# Redesigning a nanobody against a LytTR family protein

The target is a LytTR family DNA-binding domain-containing protein from *Lacihabitans*.

Target sequence: MKQPKILLETQPEMIRHLRADSNYTILFLTDGKRLISGYSLNVFQKLFDDQEFLRINRSNIVHKTFIAEIKLSKSVDSIRLLNNTEIQIPRRRRVEVLEAFSNY

Starting nanobody, numbered sequentially along its chain: EVQLVESGGGLVQAGGSLRLSCAASGSTVSNKAMGWYRQAPGKQRVVVASITSSGVTDYSNSVKGRFTISRDNAKNTVYLQMNSLKPEDTAVYYCWLRDKNGKFYWGQGTQVTVSS

In silico complex, binder last:
Amino acid sequence: MKQPKILLETQPEMIRHLRADSNYTILFLTDGKRLISGYSLNVFQKLFDDQEFLRINRSNIVHKTFIAEIKLSKSVDSIRLLNNTEIQIPRRRRVEVLEAFSNY
Amino acid sequence: EVQLVESGGGLVQAGGSLRLSCAASGSTVSNKAMGWYRQAPGKQRVVVASITSSGVTDYSNSVKGRFTISRDNAKNTVYLQMNSLKPEDTAVYYCWLRDKNGKFYWGQGTQVTVSS
């Protein structure tokens, strides 16, 4: 499996969040920059340390250290990042996501 | 056992500054993800500043440019320098630490009250 060239120039800890978008992955950095990769989100998920990154849904991986808040409601569960980005947590992922942050 | 003890809170007028400290025992701070969250009465807790195991920092938009997280490995302490304080910063501030296994620890908190 080819390693994305973008990771040769960007440390994973600079990545706040990754989003699948059509045929590519957008990497949102802590400094506000956006990078675009032709590799799928699954490729990044396999390369990243699951102690530091968490797949929230089909389209999103987040760096756990940059989560600001987990919002639970009767209709929608979501994660809010430090930059106010909100990402829905699918119902089937709720327990797994909460276990990652149970002492938060 | 990991323990975190926050200090440095108090009453301050708007526009003032405070420096919070989080002294750790039972774990080093040098290779851990750490941060600060706050909780105002009747509100859900929210992280305001984070620092990764390698030292990359991030901040909520409400505090960015005013607050600075840092760590001092020799003193095994993490700090939150809070400048240009506003009444909406009033809350109990807790530091947190995530160990290499992903487990979170937090302290008992320190009160920050900002008067207008």
């Amino acid at each position: 499996m080819k390693q994305p060239k973008i990771l040769l120039e960007t440390q994973p800890e600079m990545i706040r969040h990754l989003r699948a978008d059509s045929n590519y992955t957008i990497l949102f950095l802590t400094d506000g920059k956006r990078l675009i990769s032709g590799y799928s989100l699954n490729v990044f998920q396999k390369l990243f340390d699951d102690q530091e990154f968490l797949r929230i849904n089909r389209s999103n991986i987040v760096h756990k250290t940059f989560i600001a808040e987990i919002k639970l409601s009767k209709s929608v569960d979501s994660i809010r990042l430090l930059n106010n980005t909100e990402i829905q947590i699918p119902r089937r992922r709720r327990v797994e996501v909460l276990e990652a942050f149970s002492n938060y | 056992e990991v323990q975190l003890v926050e200090s440095g809170g108090g009453l301050v007028q708007a526009g003032g500054s405070l420096r919070l400290s989080c002294a750790a025992s039972g774990s080093t701070v040098s290779n851990k993800a750490m941060g600060w969250y706050r909780q105002a009465p009747g509100k859900q807790r929210v992280v305001v500043a984070s620092i990764t195991s390698s030292g990359v920092t991030d901040y909520s938009n409400s505090v960015k440019g005013r607050f600075t997280i840092s760590r001092d490995n020799a003193k095994n302490t993490v700090y939150l320098q809070m400048n240009s304080l506003k009444p909406e910063d009033t809350a109990v501030y807790y530091c947190w630490l995530r160990d290499k296994n992903g487990k979170f620890y937090w302290g008992q908190g320190t009160q920050v009250t900002v008067s207008s």

All structures and binding effects described here come from computation, not experiment.

## Design 1: D58K and R98G

The starting nanobody is the first template. Its CDR2 residue Asp58 forms a salt bridge with target Arg16 and packs against Phe66 and Leu82. In CDR3, Arg98 pairs with target Glu52 and hydrogen-bonds to Thr65.

The binder bearing D58K and R98G is predicted to stick far worse than the template. No reliable pose emerges, plausibly because both salt bridges go and lysine brings positive charge toward Arg16.

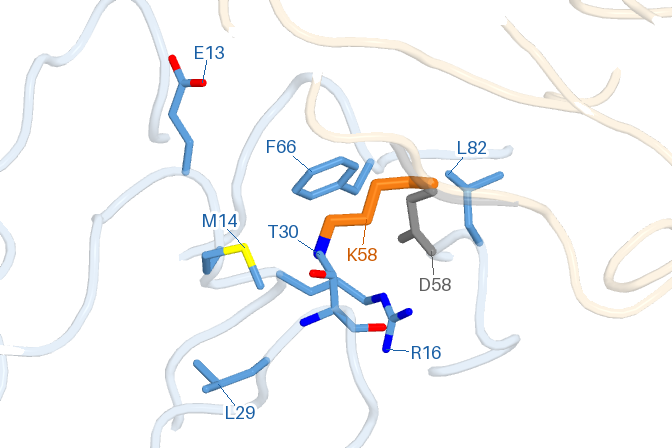
D58K overlaid on the template's pose near target Arg16, Phe66 and Leu82, with the old side chain gray, the new one orange and target residues blue. Here and below, any dashes link polar atoms that lie close in one sampled model; the description keeps to bonds found in a majority of the models.

## Design 2: S50A

Binder Ser50, in CDR2, rests against target Thr65 and hydrogen-bonds to its backbone.

Predicted affinity with S50A is compromised. Alanine only grazes Thr65, Phe66 and Leu82, and other contacts disappear, including binder Arg98's salt bridge. The serine hydroxyl probably helps seat the nanobody.

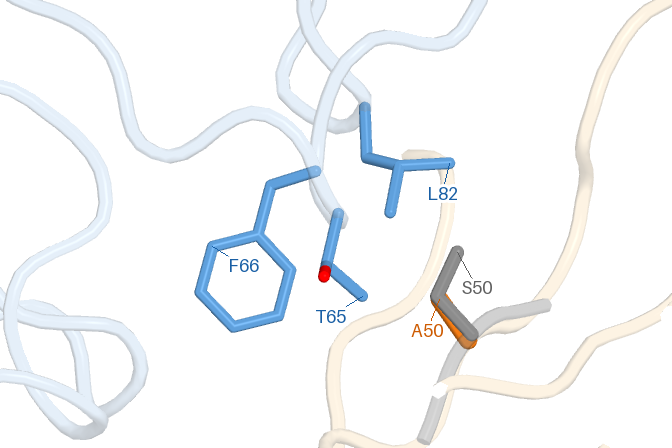
S50A with target Thr65, Phe66 and Leu82.

## Design 3: N101S

Binder Asn101, in CDR3, just brushes target Gln51.

The N101S variant is expected to bind about as tightly as the template. Serine makes the same marginal contact, suggesting that the amide contributes little. The template stays.

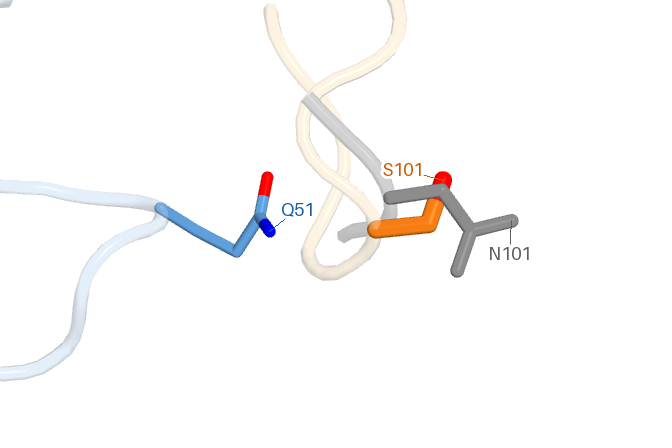
N101S beside target Gln51.

## Design 4: I51P and R98G

The binder's CDR2 residue Ile51 hardly contacts target Thr65, while Arg98 bonds to Glu52 and Thr65.

Adding I51P and R98G should make predicted binding much weaker. The complex cannot be placed with confidence. Proline may distort CDR2, or losing arginine's bonds may be enough.

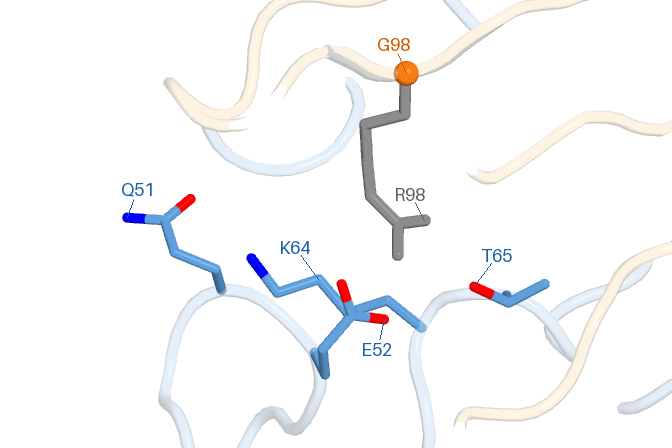
R98G overlaid on the template's pose near target Gln51, Glu52, Lys64 and Thr65.

## Design 5: G55Y

Binder Gly55, in CDR2, makes only glancing contact with target Glu13.

For G55Y, the computed verdict is strongly unfavorable, with no dependable pose. The contacts do not explain this, though the loop may need a backbone shape that glycine adopts easily.

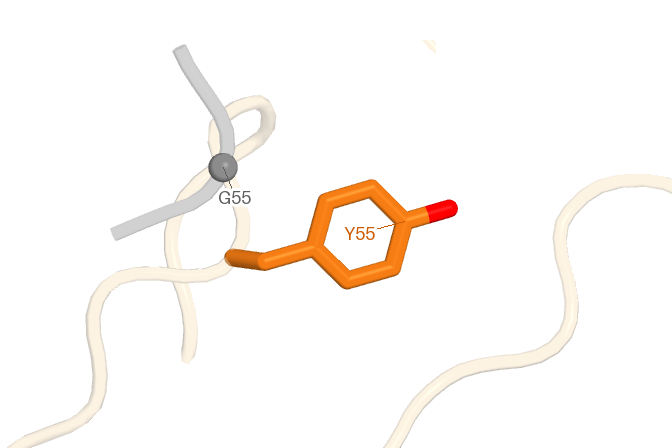
G55Y, with no target residue close enough to draw.

## Design 6: D58Y and Y59L

Binder Asp58 pairs with target Arg16, and its neighbor Tyr59 skims Leu82.

D58Y with Y59L is predicted to bind far more loosely than the template. Its placement is uncertain. A bulky neutral ring cannot replace the salt bridge, although Y59L may share the blame.

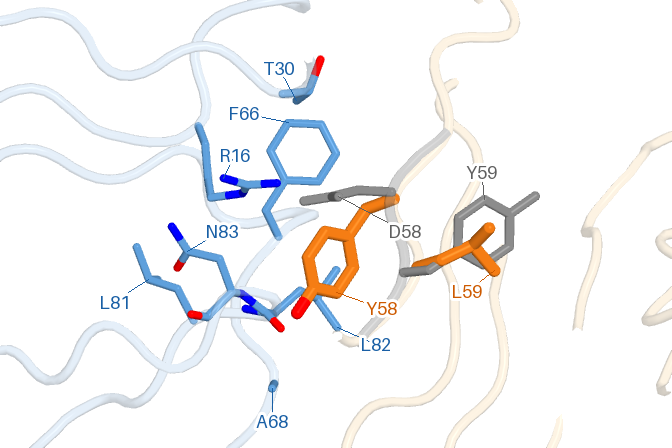
D58Y and Y59L overlaid on the template's pose near target Arg16, Phe66 and Leu82.

## Design 7: R98Q and N101G

Both mutations lie in CDR3, where Arg98 engages target Glu52 and Thr65, and Asn101 brushes Gln51.

The binder bearing R98Q and N101G is modelled as sticking far worse, without a settled pose. Glutamine can hydrogen-bond but lacks arginine's charge, the likelier cause given that position 101 tolerates serine. Glycine could also loosen the loop.

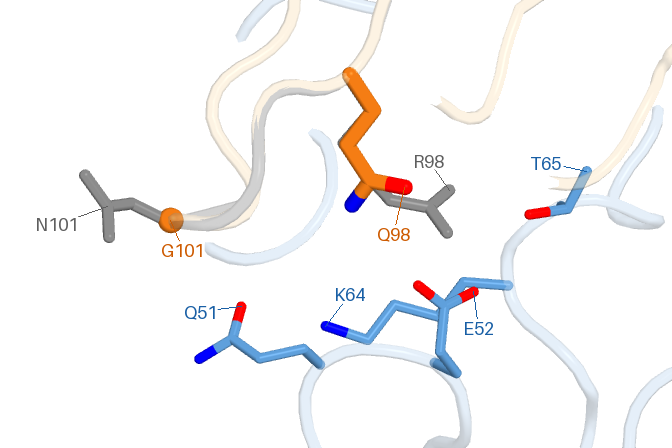
R98Q and N101G overlaid on the template's pose near target Gln51, Glu52 and Thr65.

## Design 8: S53R and N101T

Binder Ser53, in CDR2, hydrogen-bonds to target Glu13, while Asn101 lies at the edge of Gln51.

Predicted affinity with S53R and N101T is improved, making this the new template. Arg53 forms salt bridges with target Asp49 and Glu52 and bonds to Glu13 through its backbone. Thr101 remains peripheral. A long, positive side chain reaching an acidic patch probably explains the gain, though S53R is not tested alone.

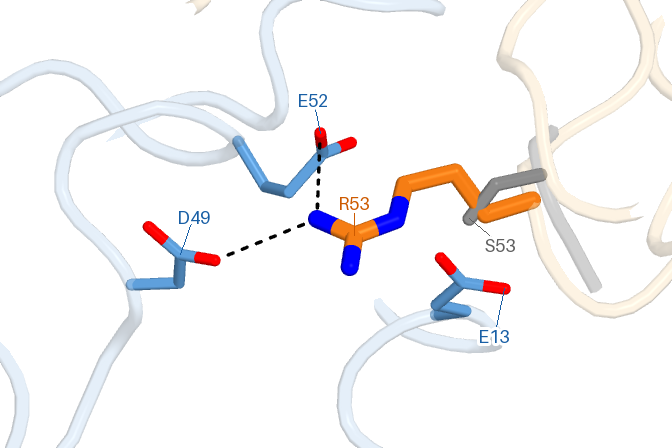
S53R with target Glu13, Asp49 and Glu52.

## Design 9: S54D and V56N

In CDR2, Ser54 hydrogen-bonds to target Glu13 through both backbone and side chain. Binder Val56 packs against Glu13, Met14 and Thr30.

The S54D/V56N variant is expected to bind much less tightly than the template. No convincing arrangement is found. Aspartate may repel Glu13, and polar asparagine may replace valine's nonpolar packing poorly.

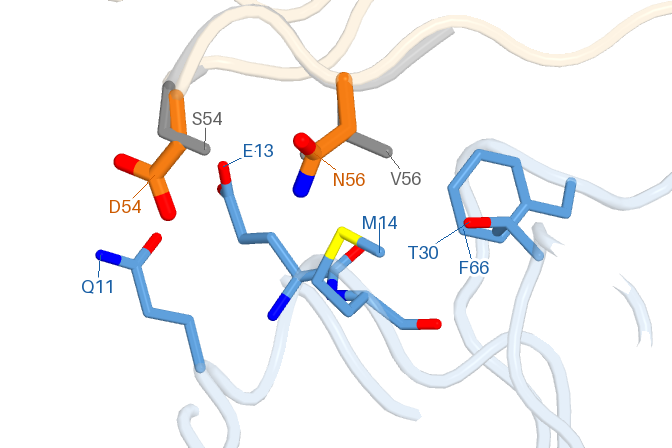
S54D and V56N overlaid on the template's pose near target Glu13, Met14 and Thr30.

## Design 10: M34A and S54G

Binder Met34, in CDR1, has no consistent target contact, whereas Ser54 bonds to and rests against target Glu13.

Adding M34A and S54G should make predicted binding tighter, so both enter the template. Ala34 also lacks steady contact. Gly54 keeps its backbone bond to Glu13, while binder Arg53 loses its own. These contacts do not account for the gain, and either mutation could be responsible.

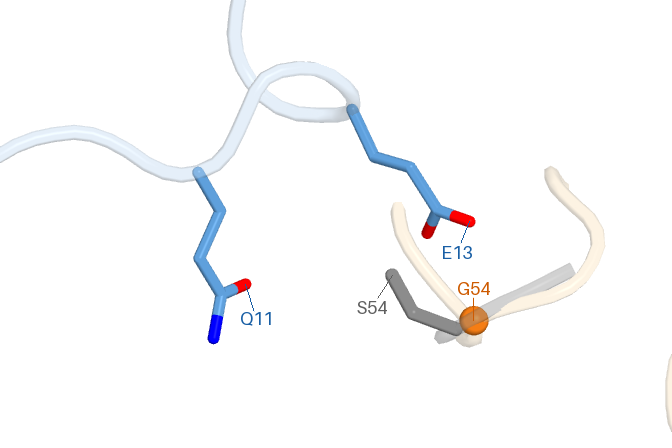
S54G with target Gln11 and Glu13.

## Design 11: T52H and G55H

In CDR2, Thr52 hydrogen-bonds to target Glu13 and nestles against Thr65 and Phe66. Binder Gly55 grazes Glu13.

For T52H with G55H, the computed call is strongly unfavorable, and the pose is unresolved. Histidine may crowd threonine's site, or replacing glycine may strain the loop, as suspected for G55Y.

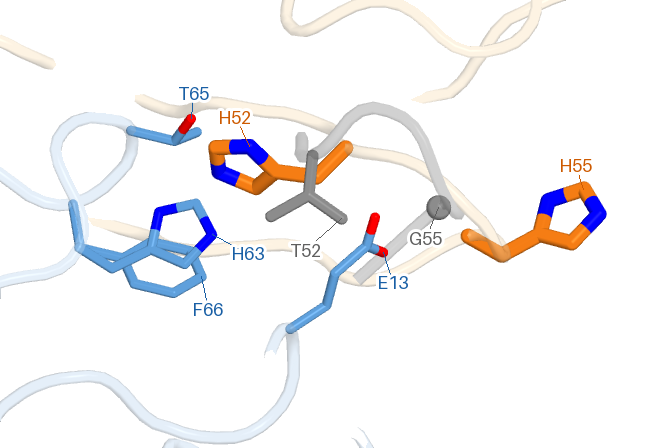
T52H and G55H overlaid on the template's pose near target Glu13, Thr65 and Phe66.

## Design 12: T101V

Binder Thr101 has only a slight contact with target Gln51.

T101V is predicted to be indistinguishable from the template, which is kept. Valine touches Gln51 just as lightly, and binder Trp106 loses its packing against target Asn103. Polarity seems unimportant at position 101.

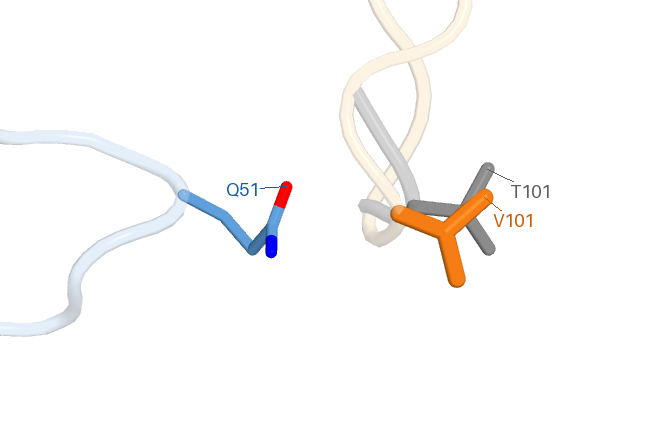
T101V beside target Gln51.

## Design 13: Y59F

Binder Tyr59, in CDR2, skims target Leu82.

The binder bearing Y59F is modelled as sticking about as well as the template. Phenylalanine keeps that faint contact, so the hydroxyl appears dispensable. Tyrosine is retained.

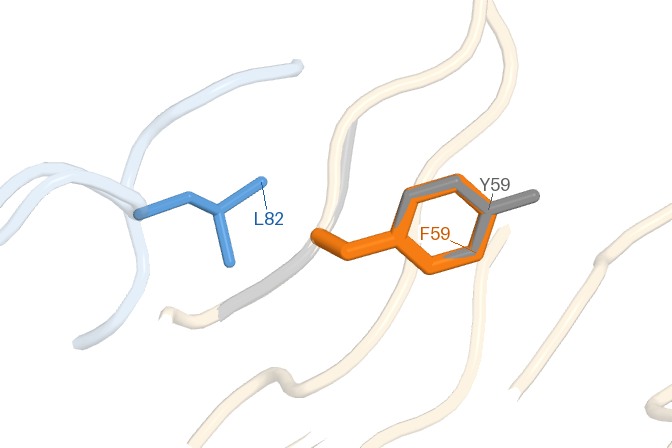
Y59F beside target Leu82.

## Design 14: S50K and V56I

Binder Ser50 bonds to the backbone of target Thr65, and Val56 lies against Glu13 and Met14.

Predicted affinity with S50K and V56I is severely compromised, leaving no trustworthy pose. Lysine probably fits serine's place poorly, although isoleucine's extra bulk may contribute.

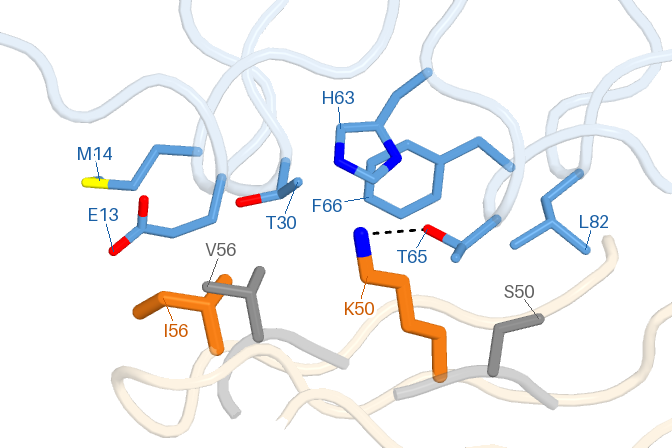
S50K and V56I with target Glu13, Met14, Thr65 and Phe66.

## Design 15: D58S

Binder Asp58 sits against target Phe66 and Leu82 while pairing with Arg16.

The D58S variant is expected to bind far less tightly, and it cannot be positioned reliably. This lone mutation isolates the importance of Asp58. Serine is small and polar, so the missing negative charge is a likelier cause than crowding, consistent with the lysine and tyrosine variants.

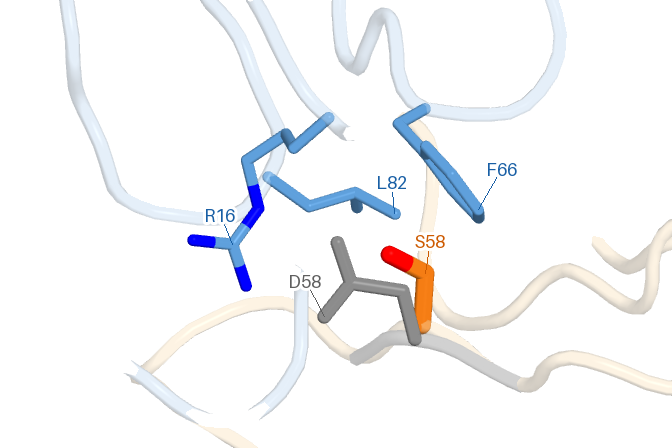
D58S overlaid on the template's pose near target Arg16, Phe66 and Leu82.

## Design 16: S50Q and G102R

Binder Ser50 bonds to target Thr65, while Gly102 in CDR3 makes a backbone hydrogen bond to target Gln51.

Adding S50Q and G102R should make predicted binding much weaker. No clear binding mode results. Glutamine may be too long to mimic serine, and arginine may disturb the CDR3 backbone.

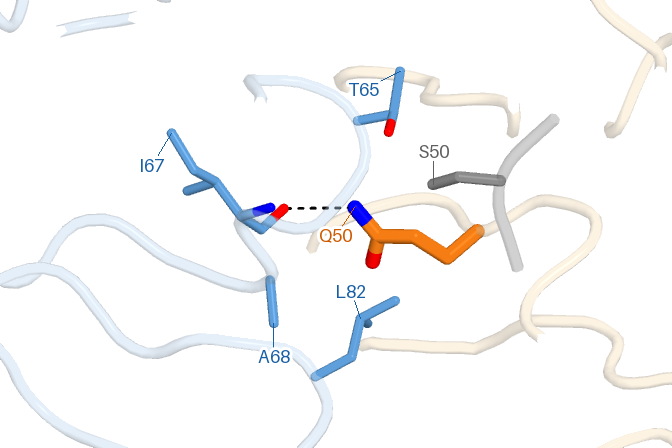
S50Q with target Thr65, Ile67, Ala68 and Leu82.

## Design 17: S50E and Y59K

Binder Ser50 holds the backbone of target Thr65, and Tyr59 lightly meets Leu82.

For S50E with Y59K, the computed verdict is strongly unfavorable, with the pose in doubt. Larger residues at position 50 accompany losses whatever their charge, suggesting limited room, but each comes with a second mutation.

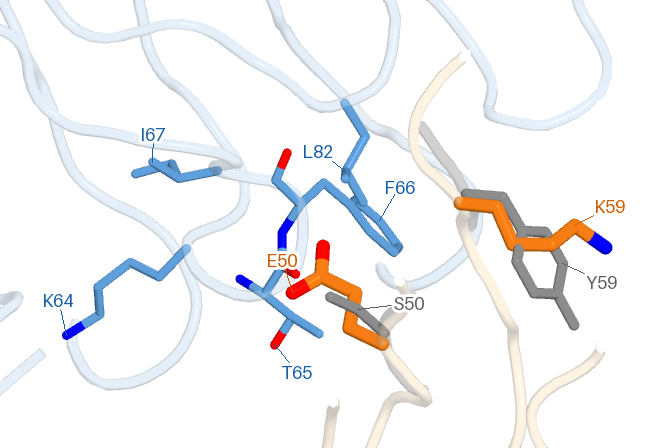
S50E and Y59K overlaid on the template's pose near target Thr65, Phe66 and Leu82.

## Design 18: F104Y

The binder's CDR3 residue Phe104 packs against the target's C-terminal Tyr104.

F104Y is predicted to bind more tightly than the template and is carried forward. The new tyrosine lies against target Phe101 and Ser102, and binder Trp96 gains contact with target Thr65. The hydroxyl makes no identified hydrogen bond to the target, so rearranged packing is the likelier explanation.

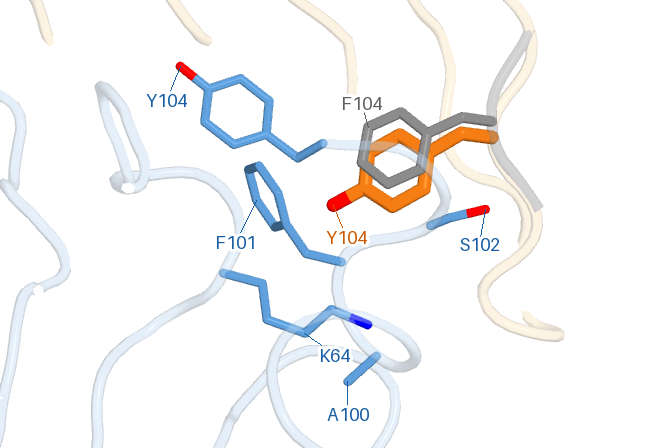
F104Y with target Phe101, Ser102 and Tyr104.

## What this target wants from a binder

Design 18 is the best overall, combining M34A, S53R, S54G, N101T and F104Y. Its modelled interface is confident, and its predicted binding is far better than the starting nanobody's.

Final sequence: EVQLVESGGGLVQAGGSLRLSCAASGSTVSNKAAGWYRQAPGKQRVVVASITRGGVTDYSNSVKGRFTISRDNAKNTVYLQMNSLKPEDTAVYYCWLRDKTGKYYWGQGTQVTVSS

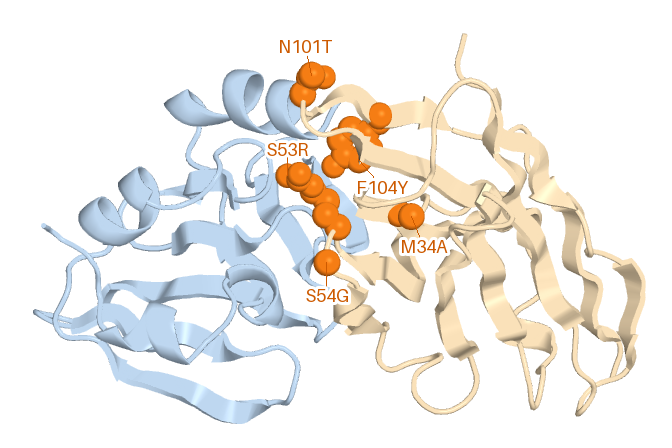
The final complex, with the target pale blue, the binder pale orange and side chains that differ from the start as orange spheres.

The predictions favor matched charges: binder Asp58 against target Arg16, Arg53 against Asp49 and Arg98 against Glu52. The evidence is most direct for Asp58, since the other two positions change only in paired mutations.

They also favor a compact CDR2. Binder Ser50 offers a small hydroxyl side chain to target Thr65, Thr52 and the Gly54 backbone bond to Glu13, and Val56 packs against Met14. Aromatic binder residues add packing, with Tyr104 against target Phe101 and Ser102, and Trp96 against Thr65. Framework Val47, never varied, makes a backbone bond with target Ala68.

Binder position 101 accepts several small side chains, and position 59 accepts tyrosine or phenylalanine. The predictions argue against removing the charge at 58 or 98, replacing Ser50, or putting a bulky residue in place of Gly55.